The surface of interest is a patch on a STAS domain-containing protein from Gallaecimonas. One side of the patch is the strand near the start of the chain, and the other is a helix with a run of small residues at its end. Between and beside them lie a proline, a phenylalanine and a tryptophan, so the patch offers greasy footholds as well as charged ones. The binder laid across it is a nanobody, a single antibody domain that makes most of its contacts through loops called CDRs. Every structure and every outcome described here came from a structure prediction model; nothing was measured at the bench.

The target sequence, which may be one domain of a longer protein: MERISLPQRLTVAQTPELWGSWKGFQKQELVVDVKDVHQVDVAGLQLLLKLKLANQLTWEAHSDALYQAASLAGVEAMLALPGQQEGQS

The starting nanobody: QVQLVESGGGVVQTGDSLMLSCTVSGHTISTNAAGWFRQTPRKQREFVAAIIGRYGAKIYGNSVKGRFTVSRDNAKNMVYLRMNSLKPEDTAVYFCAVSDTTEGPKTRPEEYDYWGQGTQVTVSS

In silico complex, binder last:
């Protein structure tokens, strides 16, 4: 079970390279650490949805930017992001 | 010619911290994948950590559980592994590796094109 530490930015600029790496994870159990994320757009959210559809994800830590972007885009439930956490996981 | 040289290994005690360095020459690491593996005599080479691509996505093996951090200095063309809360089970030869591509998960040795000679880390109980 590998752990992925997300970069600071998950936007259209990053997603082609990130997907090149992450598309090789199929049917894995992955821990995804979100603590460093501070910029997310729709392309970033779509990338995370693709990763989740291909694997079993457990989210670790908290990012306000990720949570707010997912909530505004209406995909918070589809991503199964945990509720708000105050910097302790 | 690509060369990788690990340094920073040594003998430490349980609970100590240690930072390994990998100097890469003949190739640029800022847009490629670089990783750390470790090996003990009876086991296959185990994935420890990787830093991938221009944007620096990081992947860690399960056995290090947030105790280790991979990083790099693009200006110096160096890759680092900071190891905290060391345990006797972390005793191994640690290898730095670099790949020509960023494609794939980079968690397996066969995905890497260039390898260092390794540096020994020994953690005493």
């Amino acid at each position: 079970m590998e752990r992925i530490s997300l970069p600071q930015r998950l936007t259209v600029a990053q997603t082609p390279e990130l997907w090149g790496s992450w598309k090789g994870f199929q049917k894995q159990e992955l821990v995804v650490d979100v603590k460093d994320v501070h910029q997310v757009d729709v392309a970033g959210l779509q990338l995370l949805l693709k990763l989740k559809l291909a694997n079993q994800l457990t989210w670790e830590a908290h990012s306000d930017a990720l949570y707010q972007a997912a909530s505004l885009a209406g995909v918070e439930a589809m991503l199964a992001l945990p509720g708000q956490q105050e910097g302790q996981s | 010619q690509v060369q990788l040289v690990e340094s920073g290994g040594g003998v430490v005690q349980t609970g100590d911290s240690l930072m390994l360095s990998c100097t890469v020459s003949g190739h640029t690491i800022s847009t490629n994948a670089a990783g750390w593996f470790r090996q003990t005599p009876r086991k296959q080479r185990e994935f420890v950590a990787a830093i991938i691509g221009r944007y620096g996505a990081k992947i860690y093996g399960n056995s290090v559980k947030g105790r280790f951090t991979v990083s790099r200095d693009n200006a110096k063309n160096m890759v680092y592994l900071r190891m905290n809360s060391l345990k006797p089970e972390d005793t191994a030869v640690y290898f730095c590796a670099v790949s020509d591509t960023t494609e794939g998960p980079k968690t397996r040795p066969e995905e890497y094109d260039y390898w260092g000679q390794g540096t020994q880390v020994t953690v005493s109980s």

Residues are numbered sequentially along each chain as shown, not by an antibody scheme.

In the starting model, the second CDR of the binder met both sides of the patch. Backbone hydrogen bonds ran from the binder's Arg54 and Tyr55 to the target's Glu17, and Lys58 paired backbone to backbone with the target's Ser5. Just past that loop, the binder's Tyr60 paired in the same way with Arg3, and Asn62 rested against Met1. The third CDR covered the end of the helix: the binder's Glu103 formed a salt bridge with Lys23, and Gly104 made backbone hydrogen bonds to Gly20 and Ser21. Each step below changed one binder residue in the best design so far, which I will call the parent.

## Step 1: I59Y

The first edit replaced Ile59, in the second CDR, with tyrosine. In the parent, this isoleucine lay against the target's Glu2 and Phe25, a greasy side chain beside an aromatic ring.

The edit was predicted to be strongly damaging, and the parent stayed as it was. The model could not place the new tyrosine with any confidence, so there are no new contacts to read. A likely reason is size: the ring is bulkier than isoleucine and may not have fitted the same space.

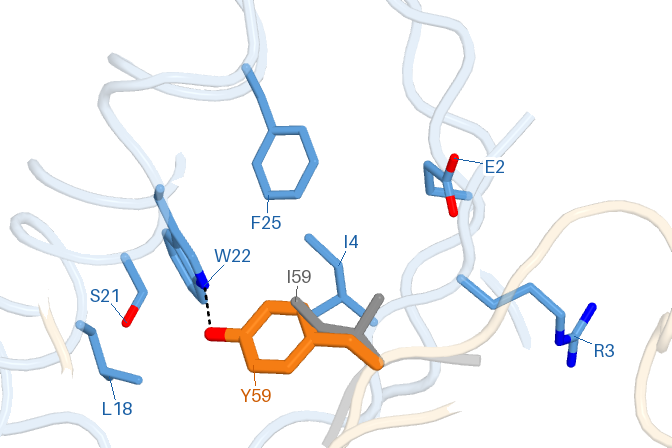
Close-up of I59Y, with the old side chain in gray, the new one in orange and the target's Glu2, Arg3, Ile4, Leu18, Ser21, Trp22 and Phe25 in blue. Throughout, dashed lines are the polar contacts of just the one model drawn; the description keeps to bonds found in a majority of the models.

## Step 2: P105E

Next came Pro105, in the third CDR. It sat against Gly24 and Phe25 of the target, and the edit put glutamate there, exchanging a compact nonpolar residue for a longer, negatively charged one.

P105E came out far behind in the prediction and was dropped. Its position at the interface was not modelled reliably. The loss may reflect the poor match between a charged side chain and the ring of the target's Phe25.

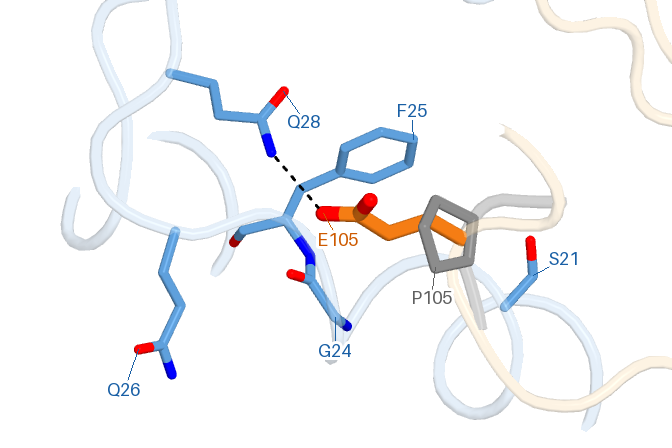
Close-up of P105E near the target's Ser21, Gly24, Phe25, Gln26 and Gln28.

## Step 3: I59N

The third step went back to Ile59, still touching the target's Glu2 and Phe25 in the parent. This time the edit was asparagine, which is smaller than tyrosine but polar.

Predicted affinity was much lower, and Ile59 was kept. Once again the model gave no trustworthy placement. Bulk cannot be the complaint here, so polarity is the likelier one: asparagine gives up the nonpolar surface that isoleucine offered to Phe25.

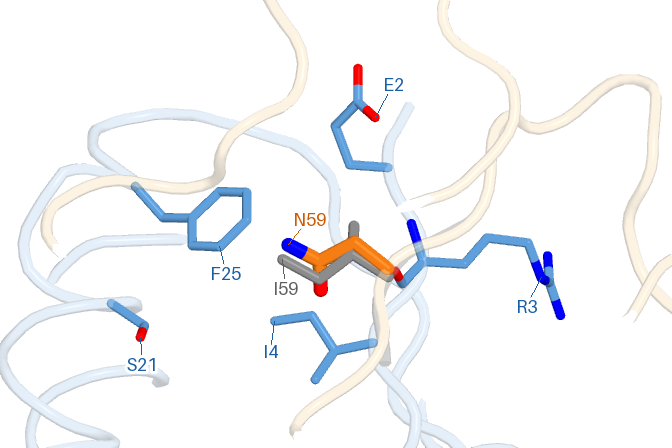
Close-up of I59N with the target's Glu2, Arg3, Ile4, Ser21 and Phe25.

## Step 4: Y55R

Tyr55, in the second CDR, lay over the target's Gln14 and Glu17, and its backbone also held a hydrogen bond to Glu17. The edit swapped the aromatic ring for arginine, with its long, positively charged side chain.

The edit was expected to reduce affinity by a wide margin, so tyrosine remained in the parent. The arginine had no dependable position in the model. On charge alone, a positive group near Glu17 sounds attractive, so the contacts do not explain this result.

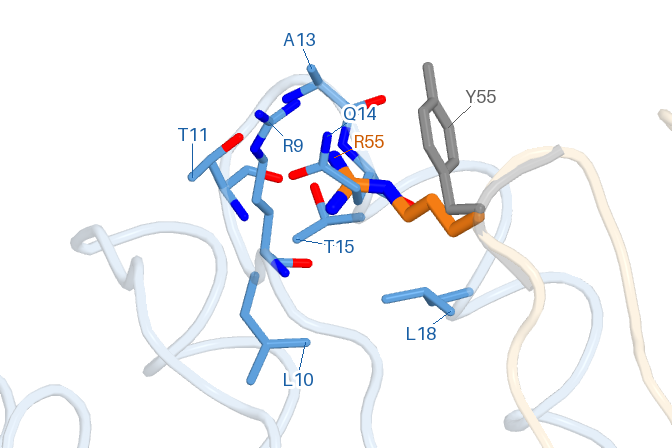
Close-up of Y55R, the variant laid onto the earlier design's pose, with the target's Arg9, Leu10, Thr11, Ala13, Gln14, Thr15 and Leu18.

## Step 5: Y55T

The same position was edited again, now to threonine. The tyrosine being replaced still covered Gln14 and Glu17 and still had its backbone hydrogen bond to Glu17. Threonine is much smaller and has no ring, but it keeps a hydroxyl group.

Y55T came out ahead in the prediction and became the new parent. Thr55 touched Gln14, Glu17 and also Leu18 of the target. The backbone hydrogen bond to Glu17 survived, and the side chain added one of its own to the same residue. That extra polar contact with an acidic partner probably helped.

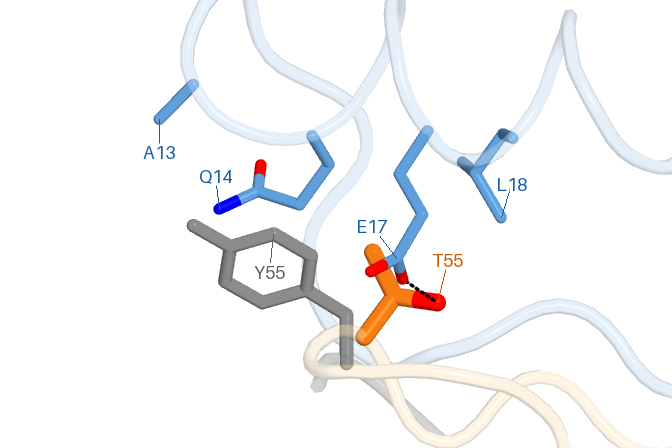
Close-up of Y55T with the target's Ala13, Gln14, Glu17 and Leu18.

## Step 6: G53K

With Thr55 in place, the next edit turned Gly53 into lysine. This glycine, also in the second CDR, made only glancing contact with the target's Glu17. The edit added a long, positively charged side chain where there had been none.

It was predicted to be severely damaging, and the glycine stayed. The model offered no reliable placement for the lysine. Opposite charges should have suited Glu17, so charge does not account for the loss; the added bulk is a more plausible cause.

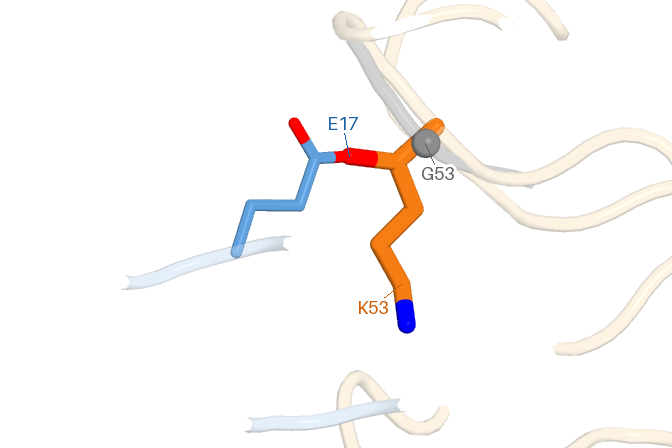
Close-up of G53K with the target's Glu17.

## Step 7: I59Q

Position 59 came up once more. Ile59 was still resting on the target's Glu2 and Phe25, and the edit was glutamine, which is polar like asparagine but longer.

Glutamine, too, fell far behind in the prediction, leaving the parent unchanged. Here the contacts could be read: Gln59 still reached Phe25 but lost Glu2, and elsewhere the binder's Gly104 lost its backbone hydrogen bond to Ser21. A polar side chain probably makes a poorer partner for Phe25 than a greasy one.

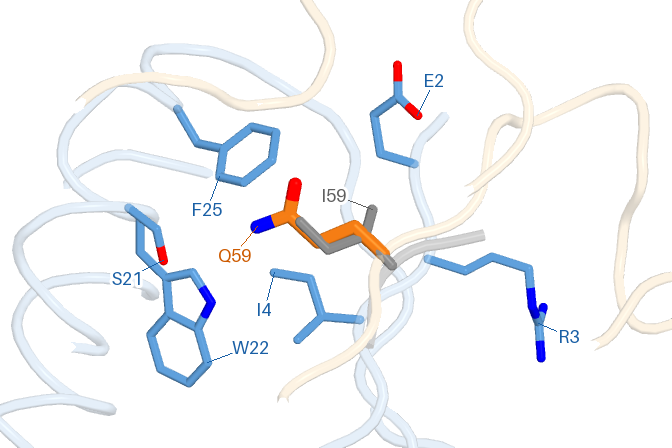
Close-up of I59Q with the target's Glu2, Arg3, Ile4, Ser21, Trp22 and Phe25.

## Step 8: I59V

This edit replaced the same Ile59, with its contacts to Glu2 and Phe25, by valine. Valine is also nonpolar and branched, but one carbon shorter.

The edit was predicted to be advantageous, and Val59 joined Thr55 in the parent. The contacts alone would not have suggested it. Val59 touched Glu2 but no longer Phe25, and the binder's Tyr60 lost its side-chain contact with Arg3. What can be said is that valine kept the nonpolar character of the position in a slightly smaller form.

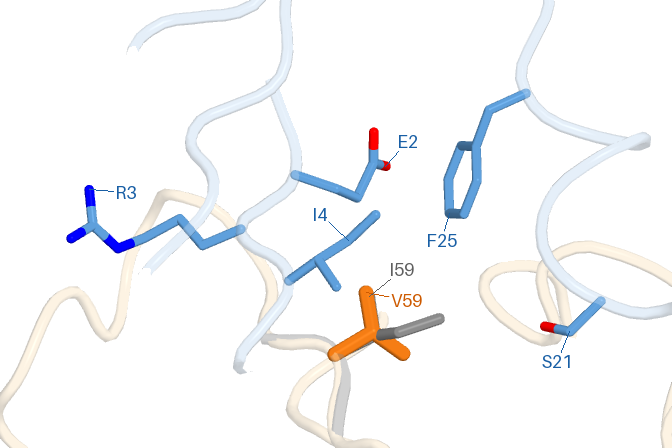
Close-up of I59V with the target's Glu2, Arg3, Ile4, Ser21 and Phe25.

## Step 9: R54L

Arg54, in the second CDR, met the target through its backbone, which made a hydrogen bond to Glu17. The edit to leucine removed the positive charge and left a nonpolar side chain.

R54L was predicted to be tolerated, with affinity about level with the parent, which was kept. Leu54 held the same backbone hydrogen bond, and Tyr60 regained its contact with Arg3. Since the listed bond belongs to the backbone, the side chain may matter little here.

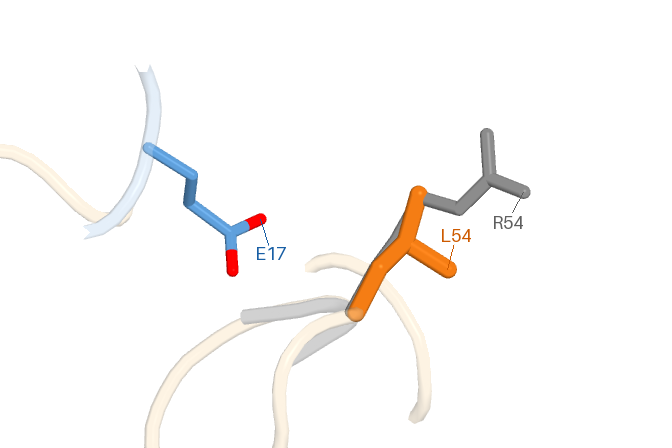
Close-up of R54L with the target's Glu17.

## Step 10: T107I

The third CDR was next. Its Thr107 lay against Glu2 and Phe25 of the target, close to where Val59 also made contact. Isoleucine took its place, trading a hydroxyl for more nonpolar surface.

The edit was predicted to be harmless, with no real gain or loss, and threonine was retained. Ile107 touched the same two target residues. The unchanged contacts fit the level result, and the extra greasy surface appears to have bought nothing.

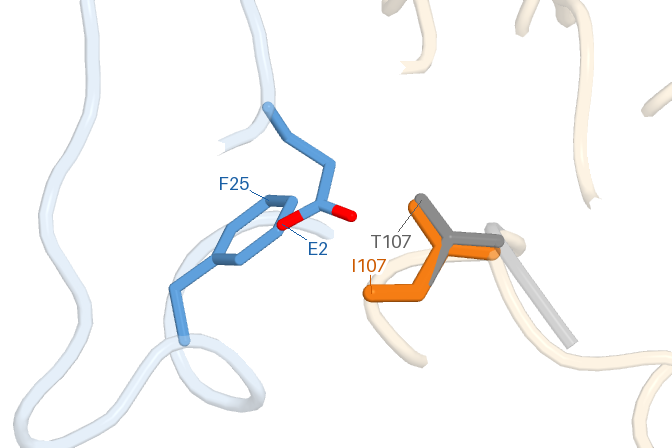
Close-up of T107I with the target's Glu2 and Phe25.

## Step 11: I52R

Ile52 sits early in the second CDR and only grazed the target's Glu17 and Ser21. The edit gave it a long, positively charged side chain in the form of arginine.

Predicted affinity was far lower, and the parent kept its isoleucine. The arginine could not be positioned with confidence. Glu17 might have welcomed the charge, yet a large charged group in place of a nonpolar one probably did not suit this spot.

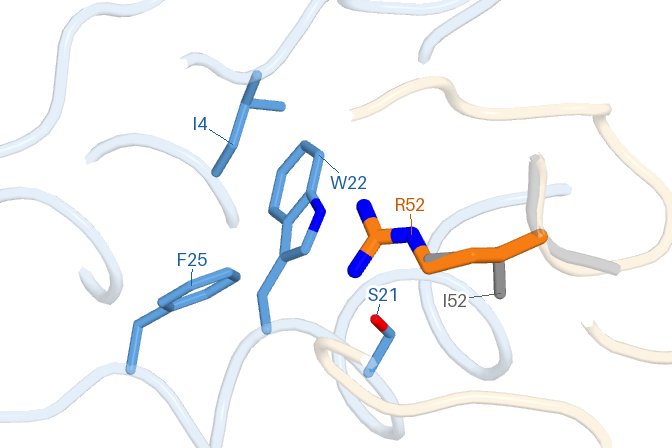
Close-up of I52R, the variant laid onto the earlier design's pose, with the target's Ile4, Ser21, Trp22 and Phe25.

## Step 12: G104Q

Gly104, in the third CDR, worked entirely through its backbone, pairing with the backbone of the target's Gly20 and making another hydrogen bond to Ser21. The edit to glutamine added a sizeable polar side chain.

G104Q was predicted to be very harmful and went no further. No credible arrangement of the new residue emerged. Glycine has no side chain to accommodate, so the likely problem is that glutamine needed room this close contact did not have.

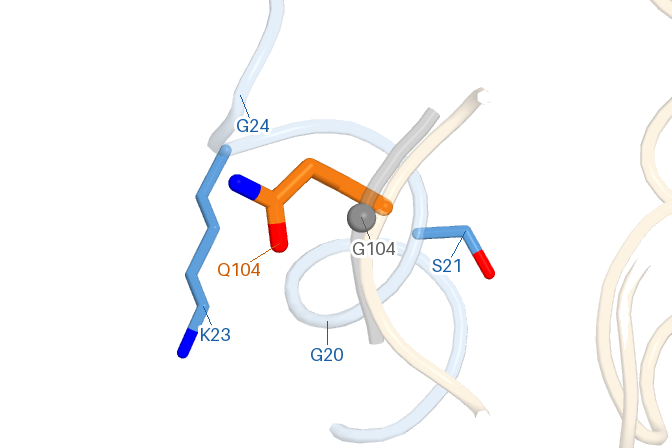
Close-up of G104Q with the target's Gly20, Ser21, Lys23 and Gly24.

## Step 13: T102I

Two residues earlier in the same loop, Thr102 rested against the target's Glu17. The edit was isoleucine, similar in shape but without the hydroxyl.

The variant came out far behind in the prediction, and Thr102 stayed. Ile102 still touched Glu17, so the contacts do not explain so large a drop. A nonpolar side chain is a less natural neighbor for an acidic residue, but that is at best part of the answer.

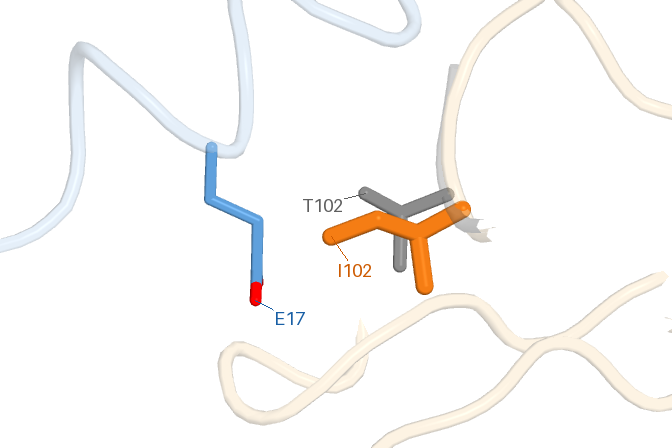
Close-up of T102I with the target's Glu17.

## Step 14: A57F

Ala57, in the second CDR, brushed lightly against Ser5, Pro7 and Leu18 of the target. Phenylalanine replaced this very small side chain with a large aromatic one.

The edit was expected to enhance affinity, and Phe57 entered the parent alongside Thr55 and Val59. The new ring settled against Pro7, Leu18, Ser21 and Trp22. Thr55 gained a contact with Pro7 but lost its packing against Glu17, as did Thr102. The probable benefit is the broader nonpolar contact with Pro7, Leu18 and Trp22.

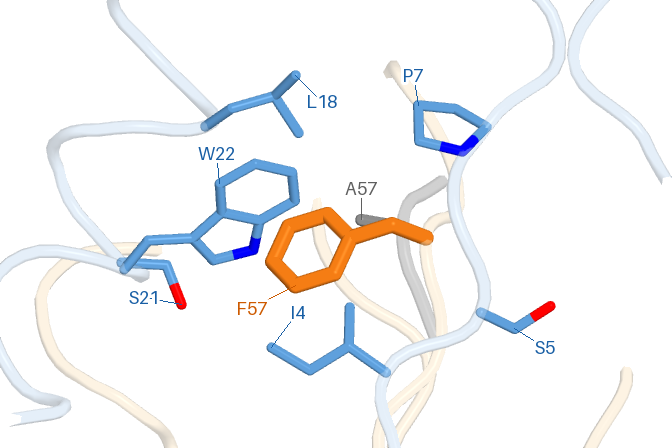
Close-up of A57F with the target's Ile4, Ser5, Pro7, Leu18, Ser21 and Trp22.

## Step 15: F57V

The new Phe57, now covering Pro7, Leu18, Ser21 and Trp22, was itself edited to valine. That kept the position nonpolar but gave up the ring and much of the size.

F57V was predicted to be tolerated, neither better nor worse to any clear degree, so the parent kept phenylalanine. Val57 still met Pro7, Leu18 and Trp22, though not Ser21. Thr55 and Thr102 touched Glu17 again, while Thr55 let go of Pro7. Keeping the main nonpolar contacts probably explains the even result.

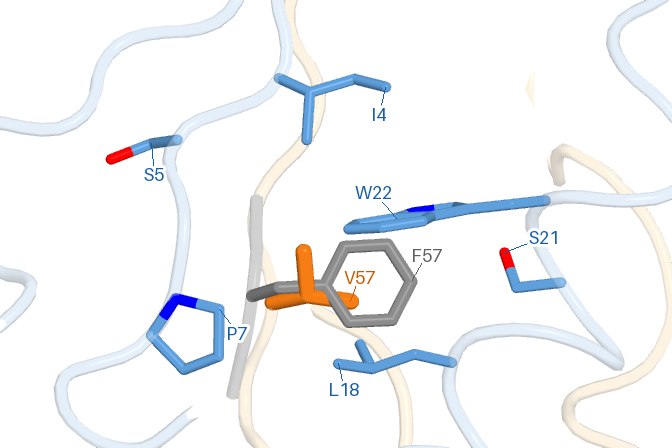
Close-up of F57V with the target's Ile4, Ser5, Pro7, Leu18, Ser21 and Trp22.

## Step 16: K58R

Lys58, in the second CDR, paired backbone to backbone with the target's Ser5. The edit to arginine kept the positive charge and changed the shape of the group that carries it.

In the prediction it was neutral, and lysine stayed in the parent. Arg58 made the same backbone pairing with Ser5. With the charge and that bond both preserved, little change is what one would expect.

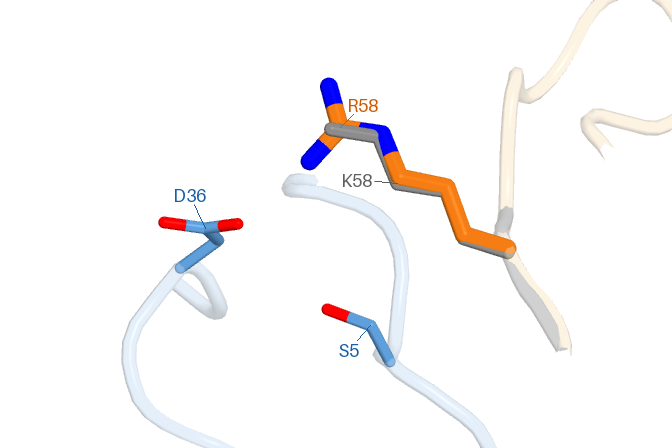
Close-up of K58R with the target's Ser5 and Asp36.

## The design at the end

The best design carried three edits, Y55T/I59V/A57F, and its predicted affinity was far higher than that of the starting nanobody. Its interface was modelled with confidence. Val59 touched both Glu2 and Phe25 there, and the salt bridge from the binder's Glu103 to the target's Lys23 was still in place.

The final nanobody: QVQLVESGGGVVQTGDSLMLSCTVSGHTISTNAAGWFRQTPRKQREFVAAIIGRTGFKVYGNSVKGRFTVSRDNAKNMVYLRMNSLKPEDTAVYFCAVSDTTEGPKTRPEEYDYWGQGTQVTVSS

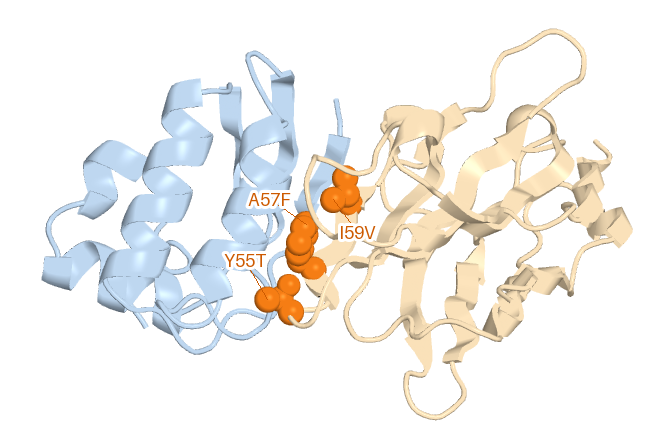
The whole final complex, with the target in pale blue, the binder in pale orange and the side chains that differ from the start as orange spheres.

## What this target wants from a binder

The predictions favor a second CDR that is nonpolar where it meets nonpolar surface and small and polar beside Glu17. At position 59, facing Glu2 and Phe25, they favor a branched nonpolar side chain: valine came out ahead of isoleucine, while tyrosine, asparagine and glutamine all fell far behind. At 57, facing Pro7, Leu18 and Trp22, they favor more nonpolar surface than alanine gives; phenylalanine and valine were about level. At 55, threonine was preferred to tyrosine, and arginine did badly.

The third CDR looks less forgiving near the end of the helix. The predictions favor keeping glycine at 104, proline at 105 and threonine at 102, though only one replacement was tried at each. They also favor leaving Gly53 and Ile52 alone. Lysine and arginine failed there despite the nearby Glu17, so adding positive charge to chase that residue is best avoided.

Other positions look freer. Arg54 and Lys58 made their listed contacts through the backbone, and one substitution at each was tolerated, as was isoleucine at 107. The salt bridge from Glu103 was never tested, so its worth remains open, as does whether any of these designs would bind in the laboratory.